# Designing a minibinder for a nitrogenase-associated protein

The target is a nitrogenase-associated protein from Zymomonas mobilis, possibly a single domain of it.

Target sequence: MAVVNFFGKPTCRGNRRQREILESSGHTILFHNILEQPWTEKTLAPFLGMLPPKEWFNRAAVRVKSGEVIPDELTASQAMHLILEDHALLRRPLLESEDIRQVGWNPEAVDKWLGLRPDQDHGSEACAHPKHKNIA

The site spans several strands and nearby loops, mixing hydrophobic and charged side chains. An 88-residue minibinder meets it with two helices and the loop between them.

Starting binder: SDEEFRERFLRFARQLASLARYPNPDNPEHNEKQRQEIIEALAEFLEKNRGYSKGSKYYKEYREALKRLKKTKDFRELIEELRRVVRR

This is the structural model for those sequences.
Amino acid sequence: MAVVNFFGKPTCRGNRRQREILESSGHTILFHNILEQPWTEKTLAPFLGMLPPKEWFNRAAVRVKSGEVIPDELTASQAMHLILEDHALLRRPLLESEDIRQVGWNPEAVDKWLGLRPDQDHGSEACAHPKHKNIA
Amino acid sequence: SDEEFRERFLRFARQLASLARYPNPDNPEHNEKQRQEIIEALAEFLEKNRGYSKGSKYYKEYREALKRLKKTKDFRELIEELRRVVRR
Repeated sequence: MAVVNFFGKPTCRGNRRQREILESSGHTILFHNILEQPWTEKTLAPFLGMLPPKEWFNRAAVRVKSGEVIPDELTASQAMHLILEDHALLRRPLLESEDIRQVGWNPEAVDKWLGLRPDQDHGSEACAHPKHKNIA
Repeated sequence: SDEEFRERFLRFARQLASLARYPNPDNPEHNEKQRQEIIEALAEFLEKNRGYSKGSKYYKEYREALKRLKKTKDFRELIEELRRVVRR
């Protein structure tokens, strides 16, 4: 039973499901709109510094899918600059509890870290299928 | 025990105060929503622990603290009062 700072997109079905999974497992969620959060390098680096820069990106973002932004080719400085200018590029969700942080949704890691209910589907990192989900 | 309840409450309240790490000063609607979420989380904690805390002097003390938190005017005041509660 933990208090979790959860940074996600309010209209993303995947992020809503991940929040529901955590809440049903007995955790309290402090929700933040990741797109509206006034991120700085100081507030963002503690989440991202655990990963290589290519792992910082929402691969479903339009600019990544189009090839405008190629995460595998970026230095840490270039990646940080792009994400601070365009929060839609940032991988979701970001999680924090008691100074432990994770990027993205890995149910196995979250279960080991916080504990999840054993009798439920633990979801995936991706949002629901784009045909009807990404509008809400 | 009384001390176990106190320790659980204070740990929970300190974790809620972690919101202060992520200020959003230009979004008063967001800040008010977070203020309400903290108040609701504390109220729910006290309700769910009523049986465990039965007869505890800390339960009554924290119910009174929740009343003071509800009277705060904004997120900044709420966090300041919450930090005061945690220090006791």

All structures and binding outcomes here are computed predictions, untested by experiment. Each mutant is made from the best design so far and compared with it.

## The first helix and adjoining loop

What does L16->R do in the binder's first helix?

Result: Predicted affinity falls sharply. Leucine rests against target V3 and L30, while the arginine mutant cannot be placed reliably on the target. This hydrophobic patch probably offers a charge nothing to pair with.

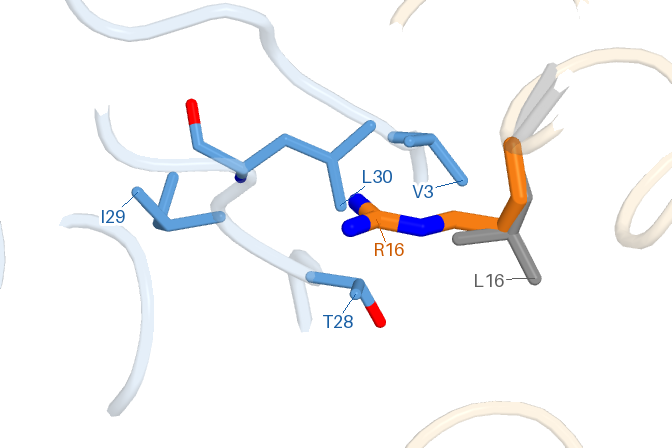
L16->R is overlaid on the earlier pose near target V3, T28, I29 and L30, with the old side chain gray, the new orange and target residues blue. Here and below, any dashes link polar atoms that lie close in one sampled model; the text follows the consensus of the predictions, so the two can differ.

How does the neighboring mutation, A17->E, fare?

Result: It is expected to hurt badly. Alanine has no stable target contact, yet glutamate leaves the binding pose uncertain. A larger, charged side chain may disturb the binder's own packing.

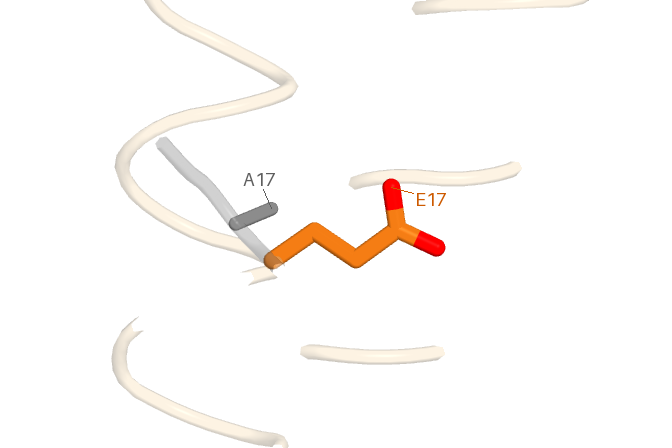
A17->E is shown with no target residue close enough to draw.

What happens with P23->I in the binder's loop?

Result: Predicted affinity falls. Proline grazes target Q37 and P38, whereas isoleucine makes no lasting contact. Binder S18 loses its hydrogen bond to target N5, and binder Y22 slips off target N5 and H32. Proline's rigidity may help position these neighbors.

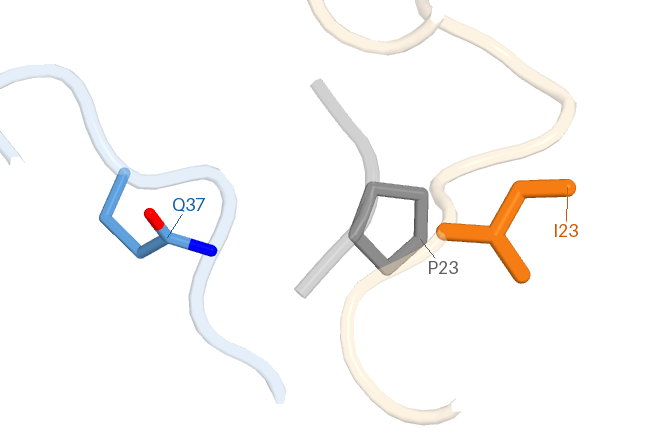
P23->I is shown beside target Q37.

Back in the first helix, what is the effect of S18->F?

Result: A steep drop in affinity is predicted. Serine hydrogen-bonds to target N5, and with phenylalanine no trustworthy pose emerges. The ring cannot make that bond and is probably too bulky here.

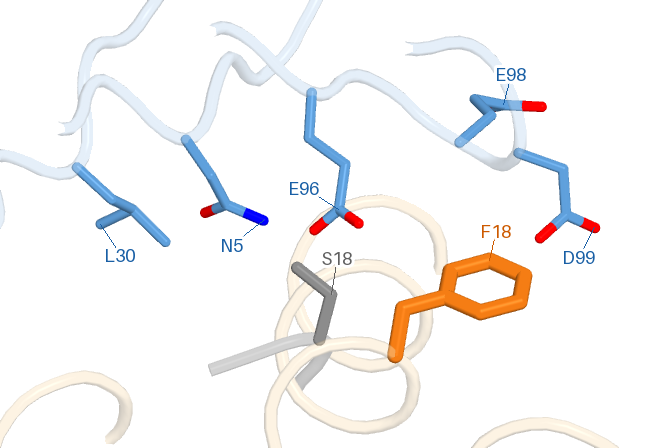
S18->F is shown with target N5, L30, E96, E98 and D99.

What about R21->H, further along that helix?

Result: This mutation is expected to hurt. Arginine forms salt bridges with target E96 and D99, despite the like charge of target R101 nearby. Histidine, shorter and mostly neutral, keeps neither, and binder Y22 also loses contact with target N5 and H32. The acidic patch seems to favor a long, positive side chain.

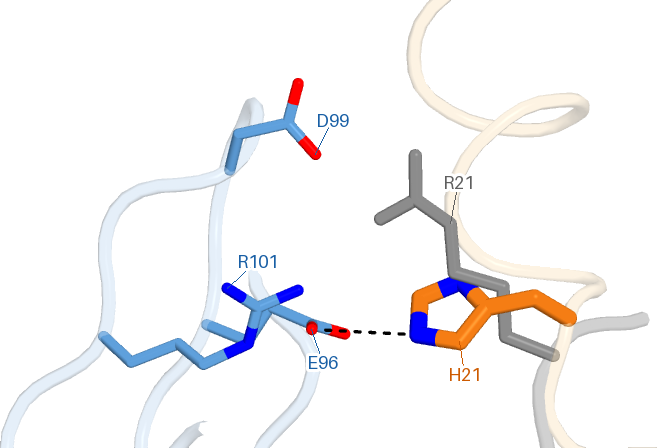
R21->H is shown with target E96, D99 and R101.

## The second helix and the loop

How does K48->R affect the binder's second helix?

Result: Predicted affinity rises, and this mutant becomes the best design so far. Lysine has no consistent target contact, while arginine keeps the charge and just brushes target M1. Binder Y22 loses its contact with target H32, so the contacts do not readily explain the gain.

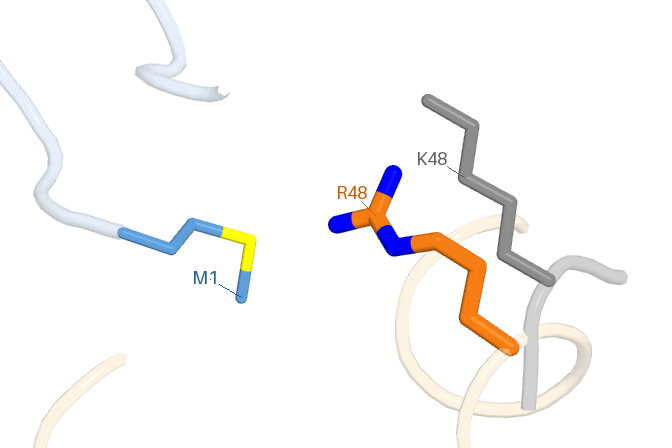
K48->R is shown beside target M1.

With R48 carried forward, what does P23->R do?

Result: The change is expected to hurt considerably. In this design, proline's backbone hydrogen-bonds to target Q37, but arginine only skims target P38. Binder S18 also loses its bond to target N5, and binder F45 leaves target M1. As with isoleucine, a more flexible loop may unsettle other contacts.

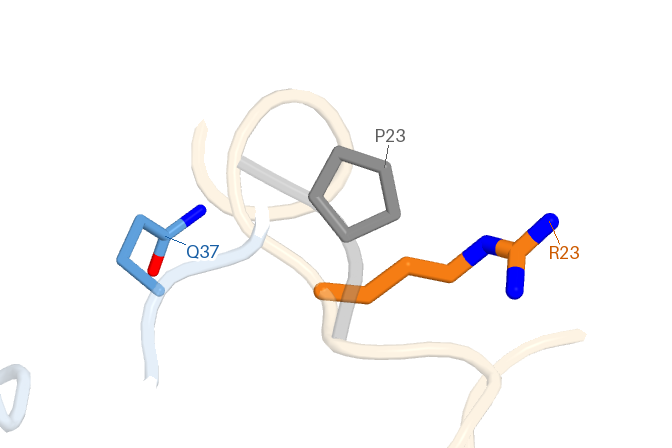
P23->R is shown beside target Q37.

Next door, how does Y22->F turn out?

Result: Predicted affinity plunges. Both rings lie against target N5, F7, F47 and E96, and phenylalanine adds Q37. Only tyrosine, however, has a hydroxyl to hydrogen-bond with target E96. That bond appears to be worth more than the extra packing.

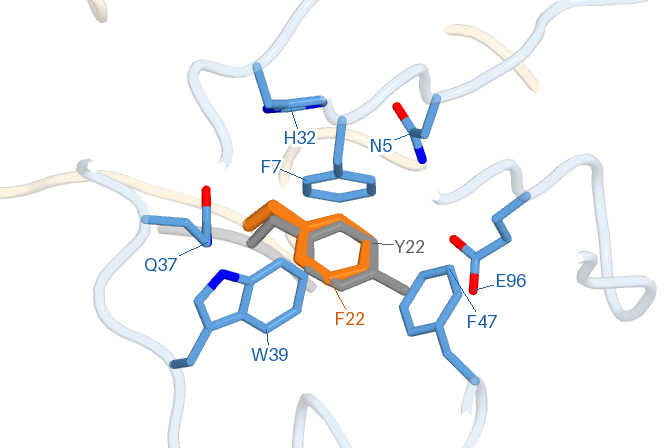
Y22->F is shown among target N5, F7, H32, Q37, W39, F47 and E96.

## The surface facing target L30 to H32

What follows from L19->G in the binder's first helix?

Result: Predicted affinity rises sharply, making this the best design so far, with both G19 and R48. Leucine packs against target L30, while glycine lies in faint contact with target N5, L30 and H32. Binder L16 also comes off target L30. Glycine usually destabilizes a helix, but removing the side chain here may let the helix settle more comfortably against the strands.

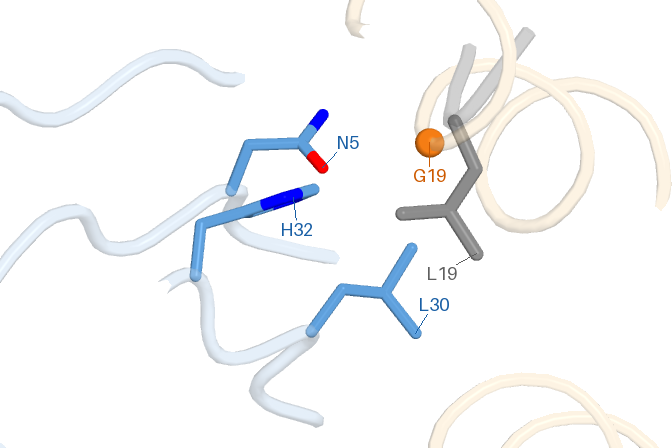
L19->G is shown with target N5, L30 and H32.

What does E37->Q do in the binder's second helix?

Result: It is expected to hurt. Both side chains lightly touch target R19, I29, L30 and F31. With the contacts unchanged, a plausible cause is the lost attraction between glutamate and the positive target R19.

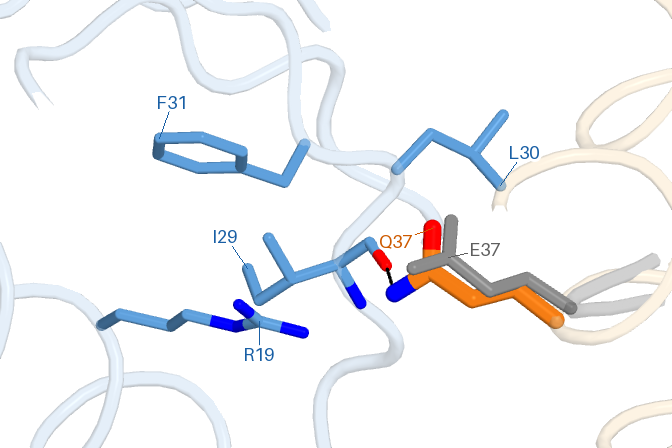
E37->Q is shown with target R19, I29, L30 and F31.

One helical turn away, how does Q34->F fare?

Result: Predicted affinity falls a long way. Glutamine grazes target L30, F31 and H32, whereas phenylalanine presses against L30 and H32. Binder L16 regains target L30, but binder P23 loses its backbone bond to target Q37. The ring may shift the binder at the loop's expense.

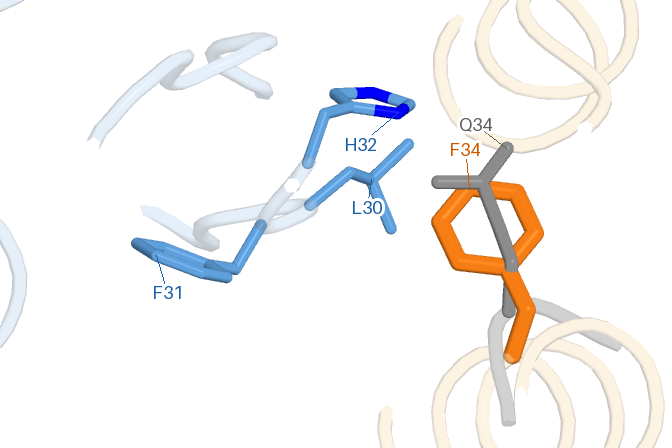
Q34->F is shown with target L30, F31 and H32.

And H30->Y, earlier in the same helix?

Result: This mutation is expected to hurt severely. Histidine sits against target H32, while tyrosine turns to target E36 and hydrogen-bonds to target Q37. Binder L16, Y22 and Q34 gain contacts, but two loop hydrogen bonds vanish: binder P23 to target Q37, and binder N27 to target E36. Tyrosine seems to compete with the loop for its partners.

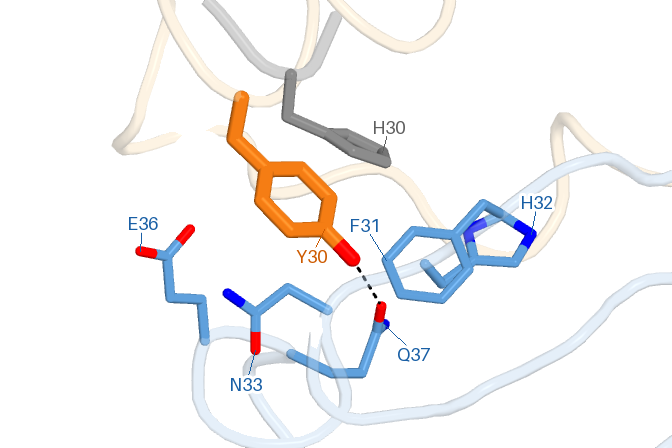
H30->Y is shown with target F31, H32, N33, E36 and Q37.

## Loop and helix positions around the binder

What is the effect of T72->I in a later loop of the binder?

Result: Predicted affinity falls. Neither residue holds a contact with the target, so the interface offers no direct explanation.

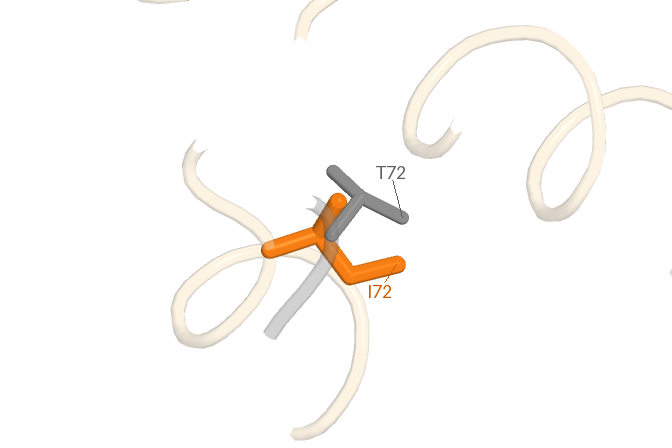
T72->I is shown with no target residue within drawing range.

How does N24->D fare in the loop after the first helix?

Result: A large loss of affinity is predicted. Asparagine rests on target P38, whereas aspartate brings a negative charge close to target E36, which probably repels it. Binder Q34 gains a hydrogen bond to the backbone of target F31, but binder P23 loses its bond to target Q37.

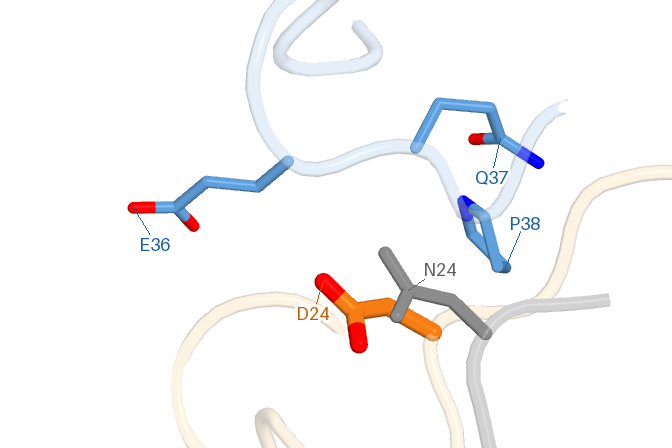
N24->D is shown with target E36, Q37 and P38.

What happens with Q34->I in the binder's second helix?

Result: It is expected to hurt greatly. Isoleucine trades glutamine's light contacts for packing against target H32. Binder L16 regains target L30, and binder N24 bonds to the backbone of target E36, but binder P23 again loses its bond to target Q37. Both hydrophobic replacements share that loss, suggesting that flexible, polar glutamine better preserves the loop's placement.

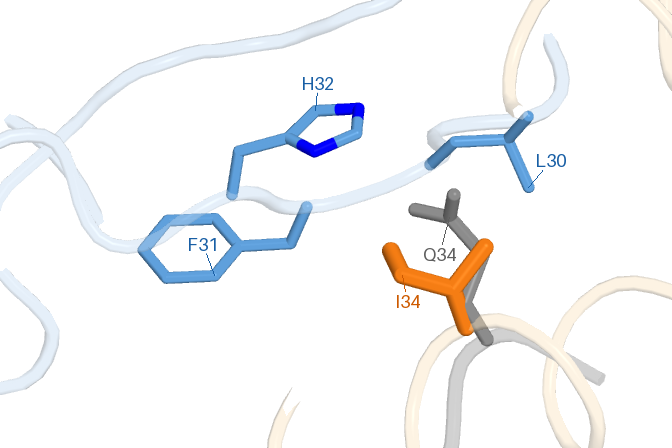
Q34->I is shown with target L30, F31 and H32.

What does F5->L do near the binder's N-terminus?

Result: Predicted affinity goes down. Neither side chain stays in contact with the target. The smaller leucine may support the binder's fold less well, though the contacts cannot show this.

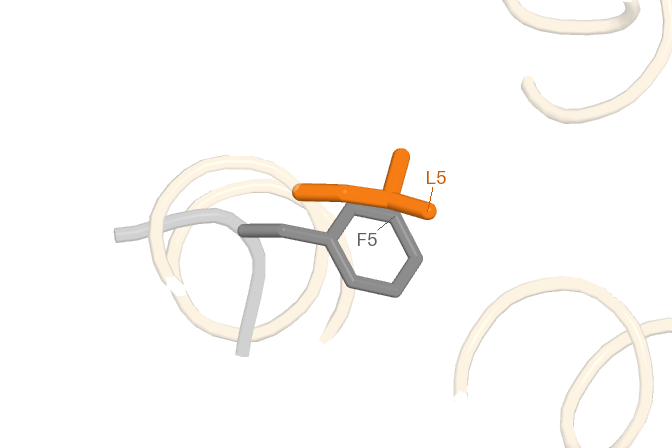
F5->L is shown with no target residue near enough to draw.

## What this target wants from a binder

The best design overall carries K48->R and L19->G. It is predicted to bind far better than the start, and its interface is modelled with confidence.

Final binder: SDEEFRERFLRFARQLASGARYPNPDNPEHNEKQRQEIIEALAEFLERNRGYSKGSKYYKEYREALKRLKKTKDFRELIEELRRVVRR

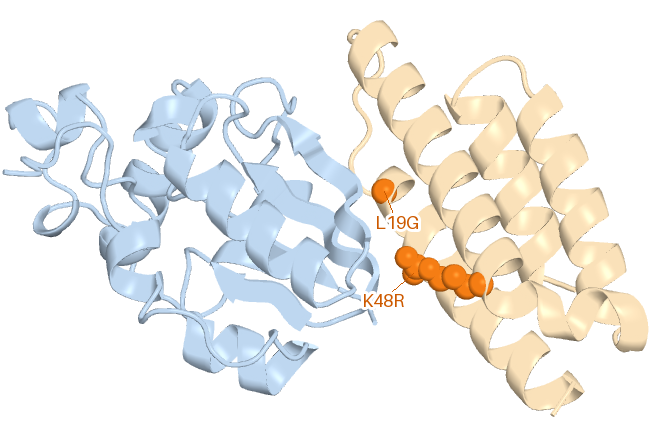
The whole final complex shows the target in pale blue, the binder in pale orange and the changed side chains as orange spheres.

Along the binder's first helix, the predictions favor hydrophobic L16 against target V3, small polar S18 bonding to target N5, glycine at 19, and positive R21 pairing with target E96. Binder F12 and Q15 also meet target V3, and binder R11 pairs with target E98, though these three are untested by mutation.

In the loop, they favor tyrosine at 22, with its ring against target F7, H32, W39 and F47 and its hydroxyl available to target E96. Rigid P23, neutral N24 and the untested N27 hold target Q37, P38 and E36, respectively. In the second helix, the preferred residues are H30 against target H32, polar Q34, acidic E37 near target R19, and R48.

The predictions argue against charge at binder positions 16, 17 and 24, large rings at 18 and 30, and hydrophobic replacements at 34. Even positions away from the target, such as 5 and 72, are not free to change. Above all, added packing is not expected to help here when it costs the loop its hydrogen bonds.